Student: The target is a phage baseplate plug family protein from Veillonella, possibly one domain of it: MYQIELADANDFVTKVTLDGDIYYLHFAWSGTMWTLDVRDSNNIDIVRGIAVRANYPLLLPYSRLLPLKGQLLVIINAKDLDITRSDFVEGRAKLVYMTAEEVEAIATSIS
The starting design is an 80-residue minibinder: GYQLSLFLSKLKKNDYVLIVVIKDDEGYAAIFFFLVSKEEAEKIMKEARKKFKNSSKKEIKEFLEEQKGQISYFLRYLNQ

The two are predicted to dock like this:
Amino acid sequence: MYQIELADANDFVTKVTLDGDIYYLHFAWSGTMWTLDVRDSNNIDIVRGIAVRANYPLLLPYSRLLPLKGQLLVIINAKDLDITRSDFVEGRAKLVYMTAEEVEAIATSIS
Amino acid sequence: GYQLSLFLSKLKKNDYVLIVVIKDDEGYAAIFFFLVSKEEAEKIMKEARKKFKNSSKKEIKEFLEEQKGQISYFLRYLNQ
Repeated sequence: MYQIELADANDFVTKVTLDGDIYYLHFAWSGTMWTLDVRDSNNIDIVRGIAVRANYPLLLPYSRLLPLKGQLLVIINAKDLDITRSDFVEGRAKLVYMTAEEVEAIATSIS
Repeated sequence: GYQLSLFLSKLKKNDYVLIVVIKDDEGYAAIFFFLVSKEEAEKIMKEARKKFKNSSKKEIKEFLEEQKGQISYFLRYLNQ
């Protein structure tokens, strides 16, 4: 898995490579939570309005819309799973992409 | 009985993700995620392996929760 860095801003777009393909991730702070839109290599929205939650596979509800085999996860070093505006910049939370191979290895361990 | 699986991934020099999977005889699995240093990950893994040999599933889960392990809610996806 590898980390995706978030900017210190309320609204930004970041370019990422996921499974060898280019995507644009649009992050916005709503005042209470982060939201995520996933865009294709032409910066066109594929999925909008993903709630950024800790320890939850953010792409799972949208698997039929995205060709991605891995998962986006927020991992937070706290018992409280609420993500603040500053948690990513301050390093208390990490956004990671778990590759398809890693997802399969974990799936095998539970089957 | 139950099964214990450990996965360790490096993000940066001192930033690791430790994944601990506990699967019981009925096929139910709990997955714990930890954002930790290498040293913290090694301590958790060592104690988890020791408890796996000497303790119940409940006891190892309680230990992992005390280490602020975060249980995953995507178990259905991983059981497919």
How does it sit?

Tutor: All structures and outcomes here are computed, not measured. Binder L11 lies against target M1, Y2 and V96, and binder F33 against target L73, I75 and M98. Binder F7, I19 and A29 line the target helix around I106 and I110. Binder K12 and D15 form salt bridges with target E5 and K94, respectively.

Student: Does I19->V/K23->P/A29->L make a better or a worse binder?

Tutor: A far worse one, by prediction, with no reliable pose. The three original residues touch target I106 or I110. Proline may disrupt the binder's second strand, but the changes can't be judged separately.

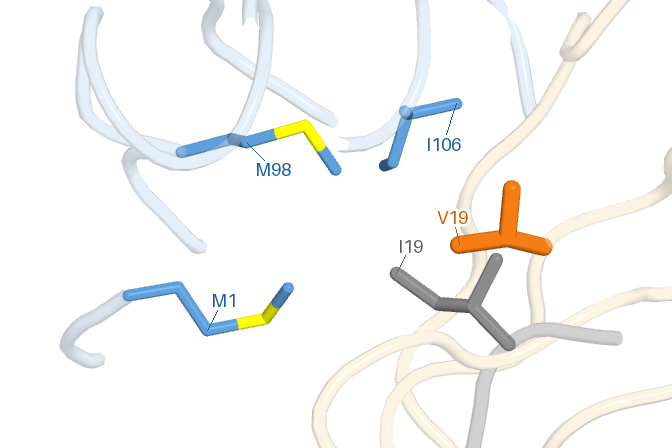
Binder I19->V on the parent's pose near target M1, M98 and I106, with the old side chain gray, the new orange and the target blue. Each close-up shows one of several predicted models, with close polar atoms joined by dashes; the text counts only contacts that most of the models share.

Student: Does S9->K/F34->L/Y73->I outperform the parent?

Tutor: It is predicted to, and becomes the parent. On the first strand, K9 keeps serine's contact with target M1 and reaches a salt bridge with E102. L34 grazes target I75 and N77, and I73's backbone gains a hydrogen bond to target N55. Any of these could contribute.

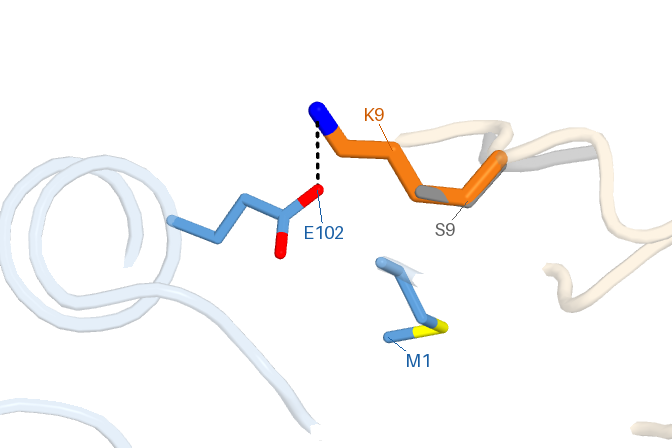
Binder S9->K with target M1 and E102.

Student: Does Y28->L/K68->L weaken binding?

Tutor: No, predicted binding looks unaffected, so the parent stays. Position 28 has no lasting target contact either way. Loop residue 68 loses a backbone hydrogen bond with target A78 but still touches N77.

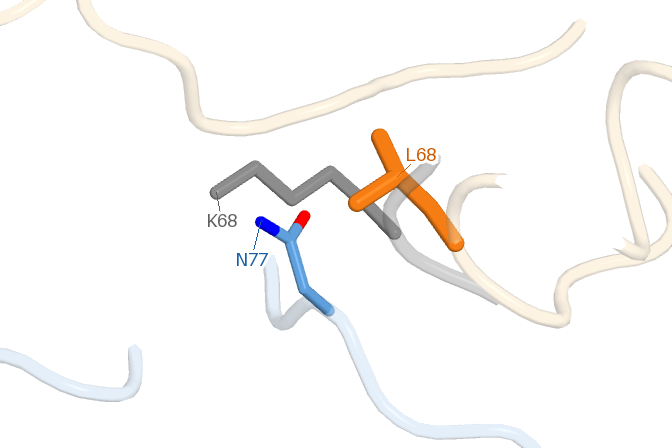
Binder K68->L with target N77.

Student: Is L11->M/K23->T/L34->M/K68->W better or worse?

Tutor: Far worse, as modelled. M11 keeps target M1 and V96 but loses Y2. T23 and W68 lose hydrogen bonds to the target backbone at I110 and A78, while M34 remains peripheral. Perhaps these small losses add up.

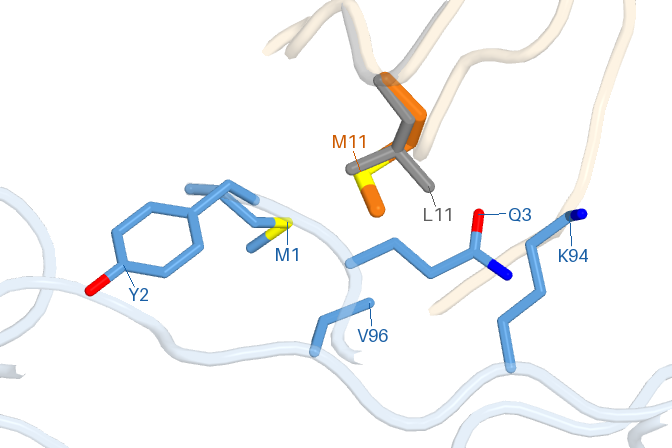
Binder L11->M with target M1, Y2 and V96.

Student: Would Q3->M/A29->G/G69->M/Y77->F beat the parent?

Tutor: No, the prediction puts it on par. G29 loses target I110, and helix residue 77 trades target L60 for V103, one hydrophobic neighbor for another. Positions 3 and 69 have little contact before or after.

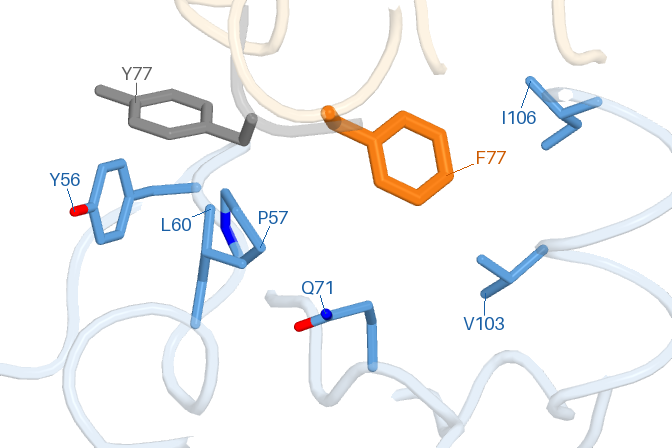
Binder Y77->F with target L60 and V103.

Student: Does L11->A/I71->F weaken binding?

Tutor: Yes, greatly in the prediction, and no dependable pose emerges. Alanine is probably too short to span target M1, Y2 and V96 as leucine does. A bulky ring at 71, which only brushed target N55, could also interfere.

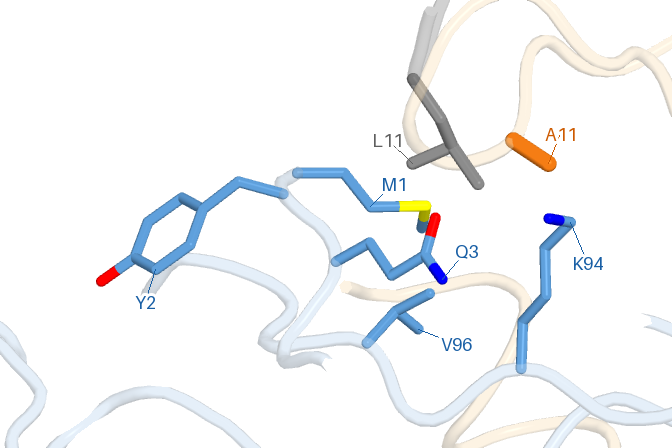
Binder L11->A on the parent's pose near target M1, Y2 and V96.

Student: How do you assess K12->L/I19->V/L35->V/K68->L?

Tutor: As a worse binder, computationally. L12 still touches target E5 but cannot form the salt bridge. On the third strand, the shorter V35 keeps its backbone hydrogen bond to target N77 but loses packing against N77 and A93. V19 retains target I106, while L68 loosens from target N77 and A78.

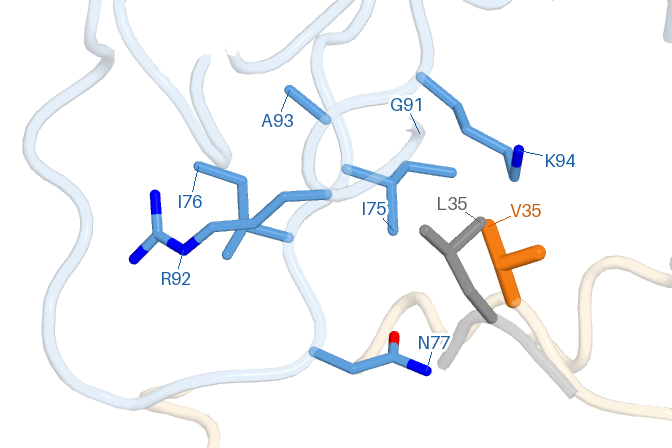
Binder L35->V with target I75, N77, A93 and K94.

Student: Is F7->N/K9->S an improvement?

Tutor: No, it is predicted to underperform. Small, polar N7 gives up the ring's contacts with target A105, I106 and S109, and S9 loses the bridge to target E102. Binder I19 also leaves target I106, so the hold on that helix seems to slacken.

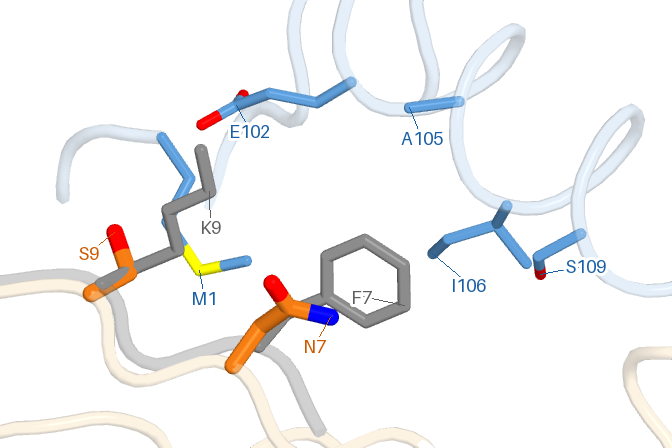
Binder F7->N/K9->S with target M1, E102, A105, I106 and S109.

Student: Does K9->R/A29->S cost any affinity?

Tutor: Predicted affinity is about the same. R9 preserves both the target M1 contact and the E102 bridge, suggesting that either long, positive side chain serves. S29 still touches target I110.

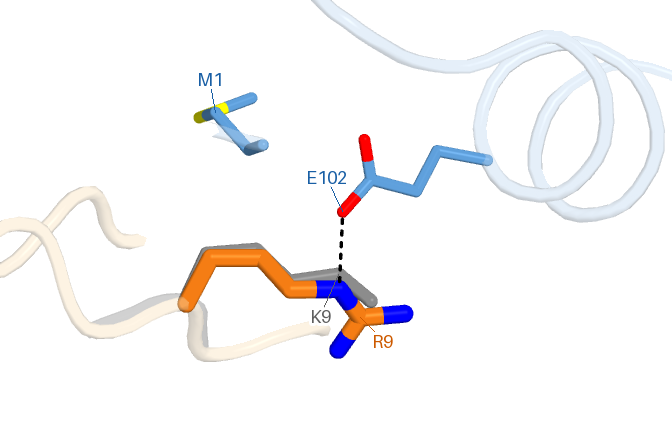
Binder K9->R with target M1 and E102.

Student: Better or worse with F7->N/V21->N?

Tutor: Worse, by prediction. N7 again loses the target helix, and N21 puts a polar amide against hydrophobic target I110, where valine sat. Both mutants carrying N7 decline, which points to the ring's value without isolating it.

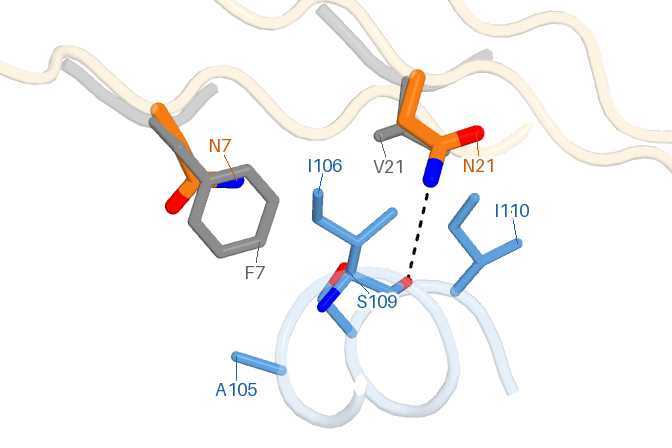
Binder F7->N/V21->N with target A105, I106, S109 and I110.

Student: Does L11->K/L34->F outperform the parent?

Tutor: No, it is predicted to fall far behind, without a trustworthy pose. Lysine would bring charge into leucine's largely hydrophobic site, near positive target K94. Enlarging position 34, previously just skimming target I75 and N77, may contribute.

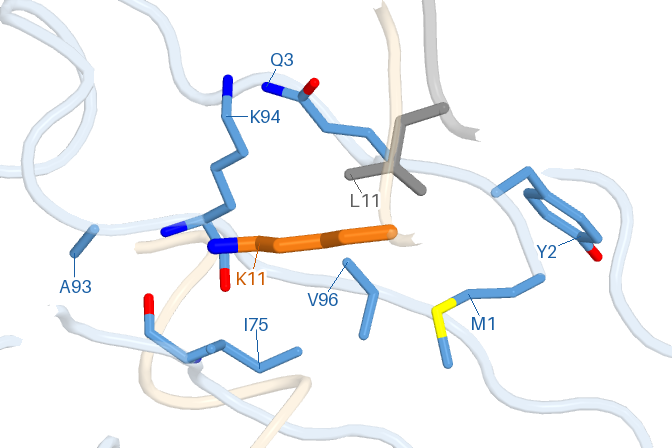
Binder L11->K on the parent's pose near target M1, Y2, K94 and V96.

Student: Does Y28->L/Q70->Y/I71->P/L78->F weaken binding?

Tutor: No, it strengthens predicted binding and becomes the parent. In the loop, Y70 rests against target A78 and K79, replacing glutamine's contacts with I76 and L81, including a hydrogen bond. Helix residue F78 meets target V103, which leucine scarcely reached. L28 and P71 add no contacts, so the rings are the likelier explanation.

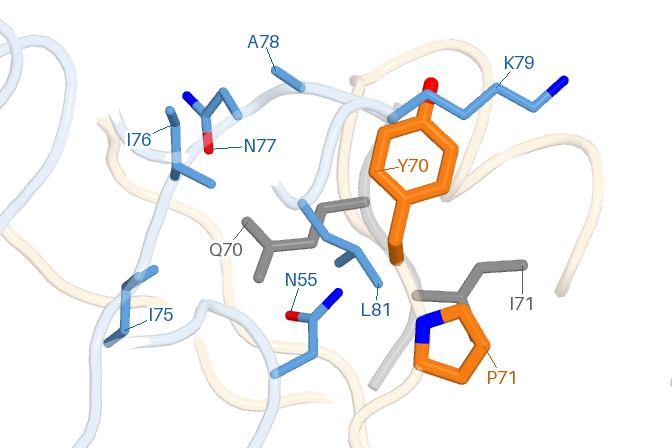
Binder Q70->Y/I71->P with target N55, I76, A78, K79 and L81.

Student: Which way does K9->Q/K10->L/L35->I/P71->S go?

Tutor: Toward weaker predicted binding. Neutral Q9 loses the bridge to target E102. I35, branched near the backbone like valine, also loses target A93. Positions 10 and 71 remain marginal contacts.

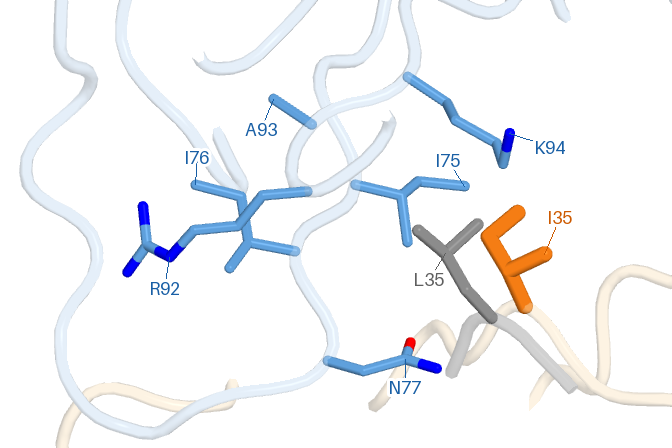
Binder L35->I with target I75, N77, A93 and K94.

Student: Is I31->L/K61->E ahead of the parent?

Tutor: Yes, in the prediction, and it becomes the parent. Strand residue 31 goes from grazing target I106 and I110 to grazing only I106, and position 61 stays off the interface. Binder L11 gains target Q3 and binder V21 gains target S109, but the changed residues' own contacts don't explain the improvement.

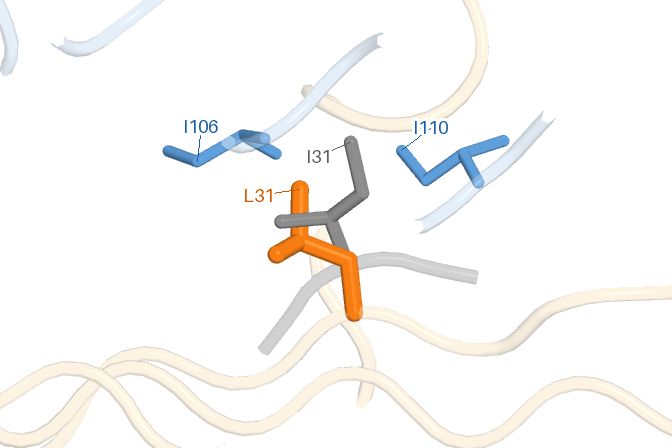
Binder I31->L with target I106 and I110.

Student: Does S5->E/K68->L/R76->I weaken binding?

Tutor: Yes, sharply, as computed, leaving no credible pose. In the parent, S5 brushes target S109, K68 touches target N77, and R76 has no lasting contact. Those light contacts hardly explain such a drop.

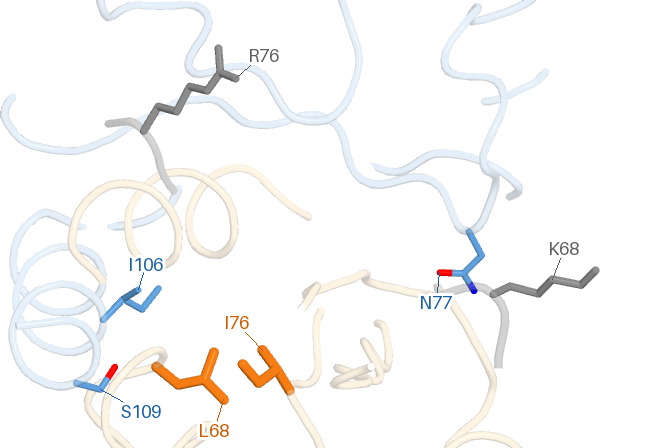
Binder K68->L/R76->I on the parent's pose near target N77, I106 and S109.

Student: And is K68->L/R76->I better or worse than the parent?

Tutor: Worse by prediction, though less severely. L68 loses target N77, I76 makes no steady contact, and binder L11, V21 and F78 each shed one. The comparison suggests that S5->E adds harm in this background, perhaps by placing charge near the target helix.

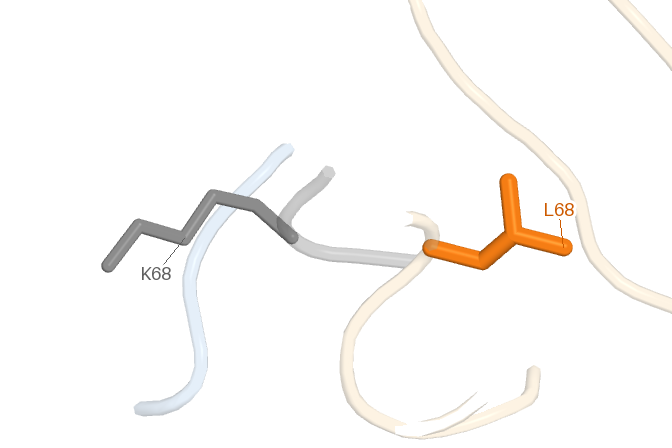
Binder K68->L, with the parent laid onto the mutant's pose and no target residue close enough to draw.

Student: Which design is best overall?

Tutor: The one combining S9->K/F34->L/Y73->I, Y28->L/Q70->Y/I71->P/L78->F and I31->L/K61->E. It is predicted to bind far better than the start, with a confidently modelled interface.
Its sequence is: GYQLSLFLKKLKKNDYVLIVVIKDDEGLAALFFLLVSKEEAEKIMKEARKKFKNSSKKEIEEFLEEQKGYPSIFLRYFNQ

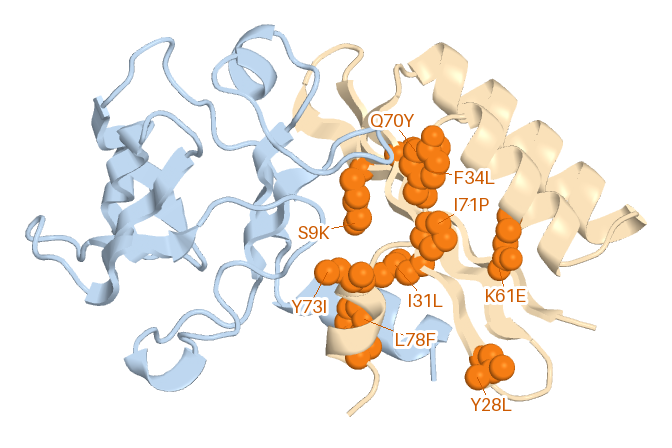
The whole final complex, with the target pale blue, the binder pale orange and side chains that differ from the start as orange spheres.

Student: What does this target want from a binder?

Tutor: The predictions favor broad hydrophobic coverage with a few matched charges, though changes made together leave individual credit uncertain. Keep leucine at binder 11 against target M1, Y2 and V96, and at 35 to reach target A93. Cover the target helix from V103 to I110 with binder F7, I19, V21 and F78. Binder F33 and F74, never varied, both meet target L73, while binder Y70 covers target A78 and K79.

For charges, the predictions favor lysine or arginine at binder 9 facing target E102, with binder K12 and D15 paired to target E5 and K94. They argue against shrinking or charging binder 11, asparagine at 7, valine or isoleucine at 35, and glutamate at 5.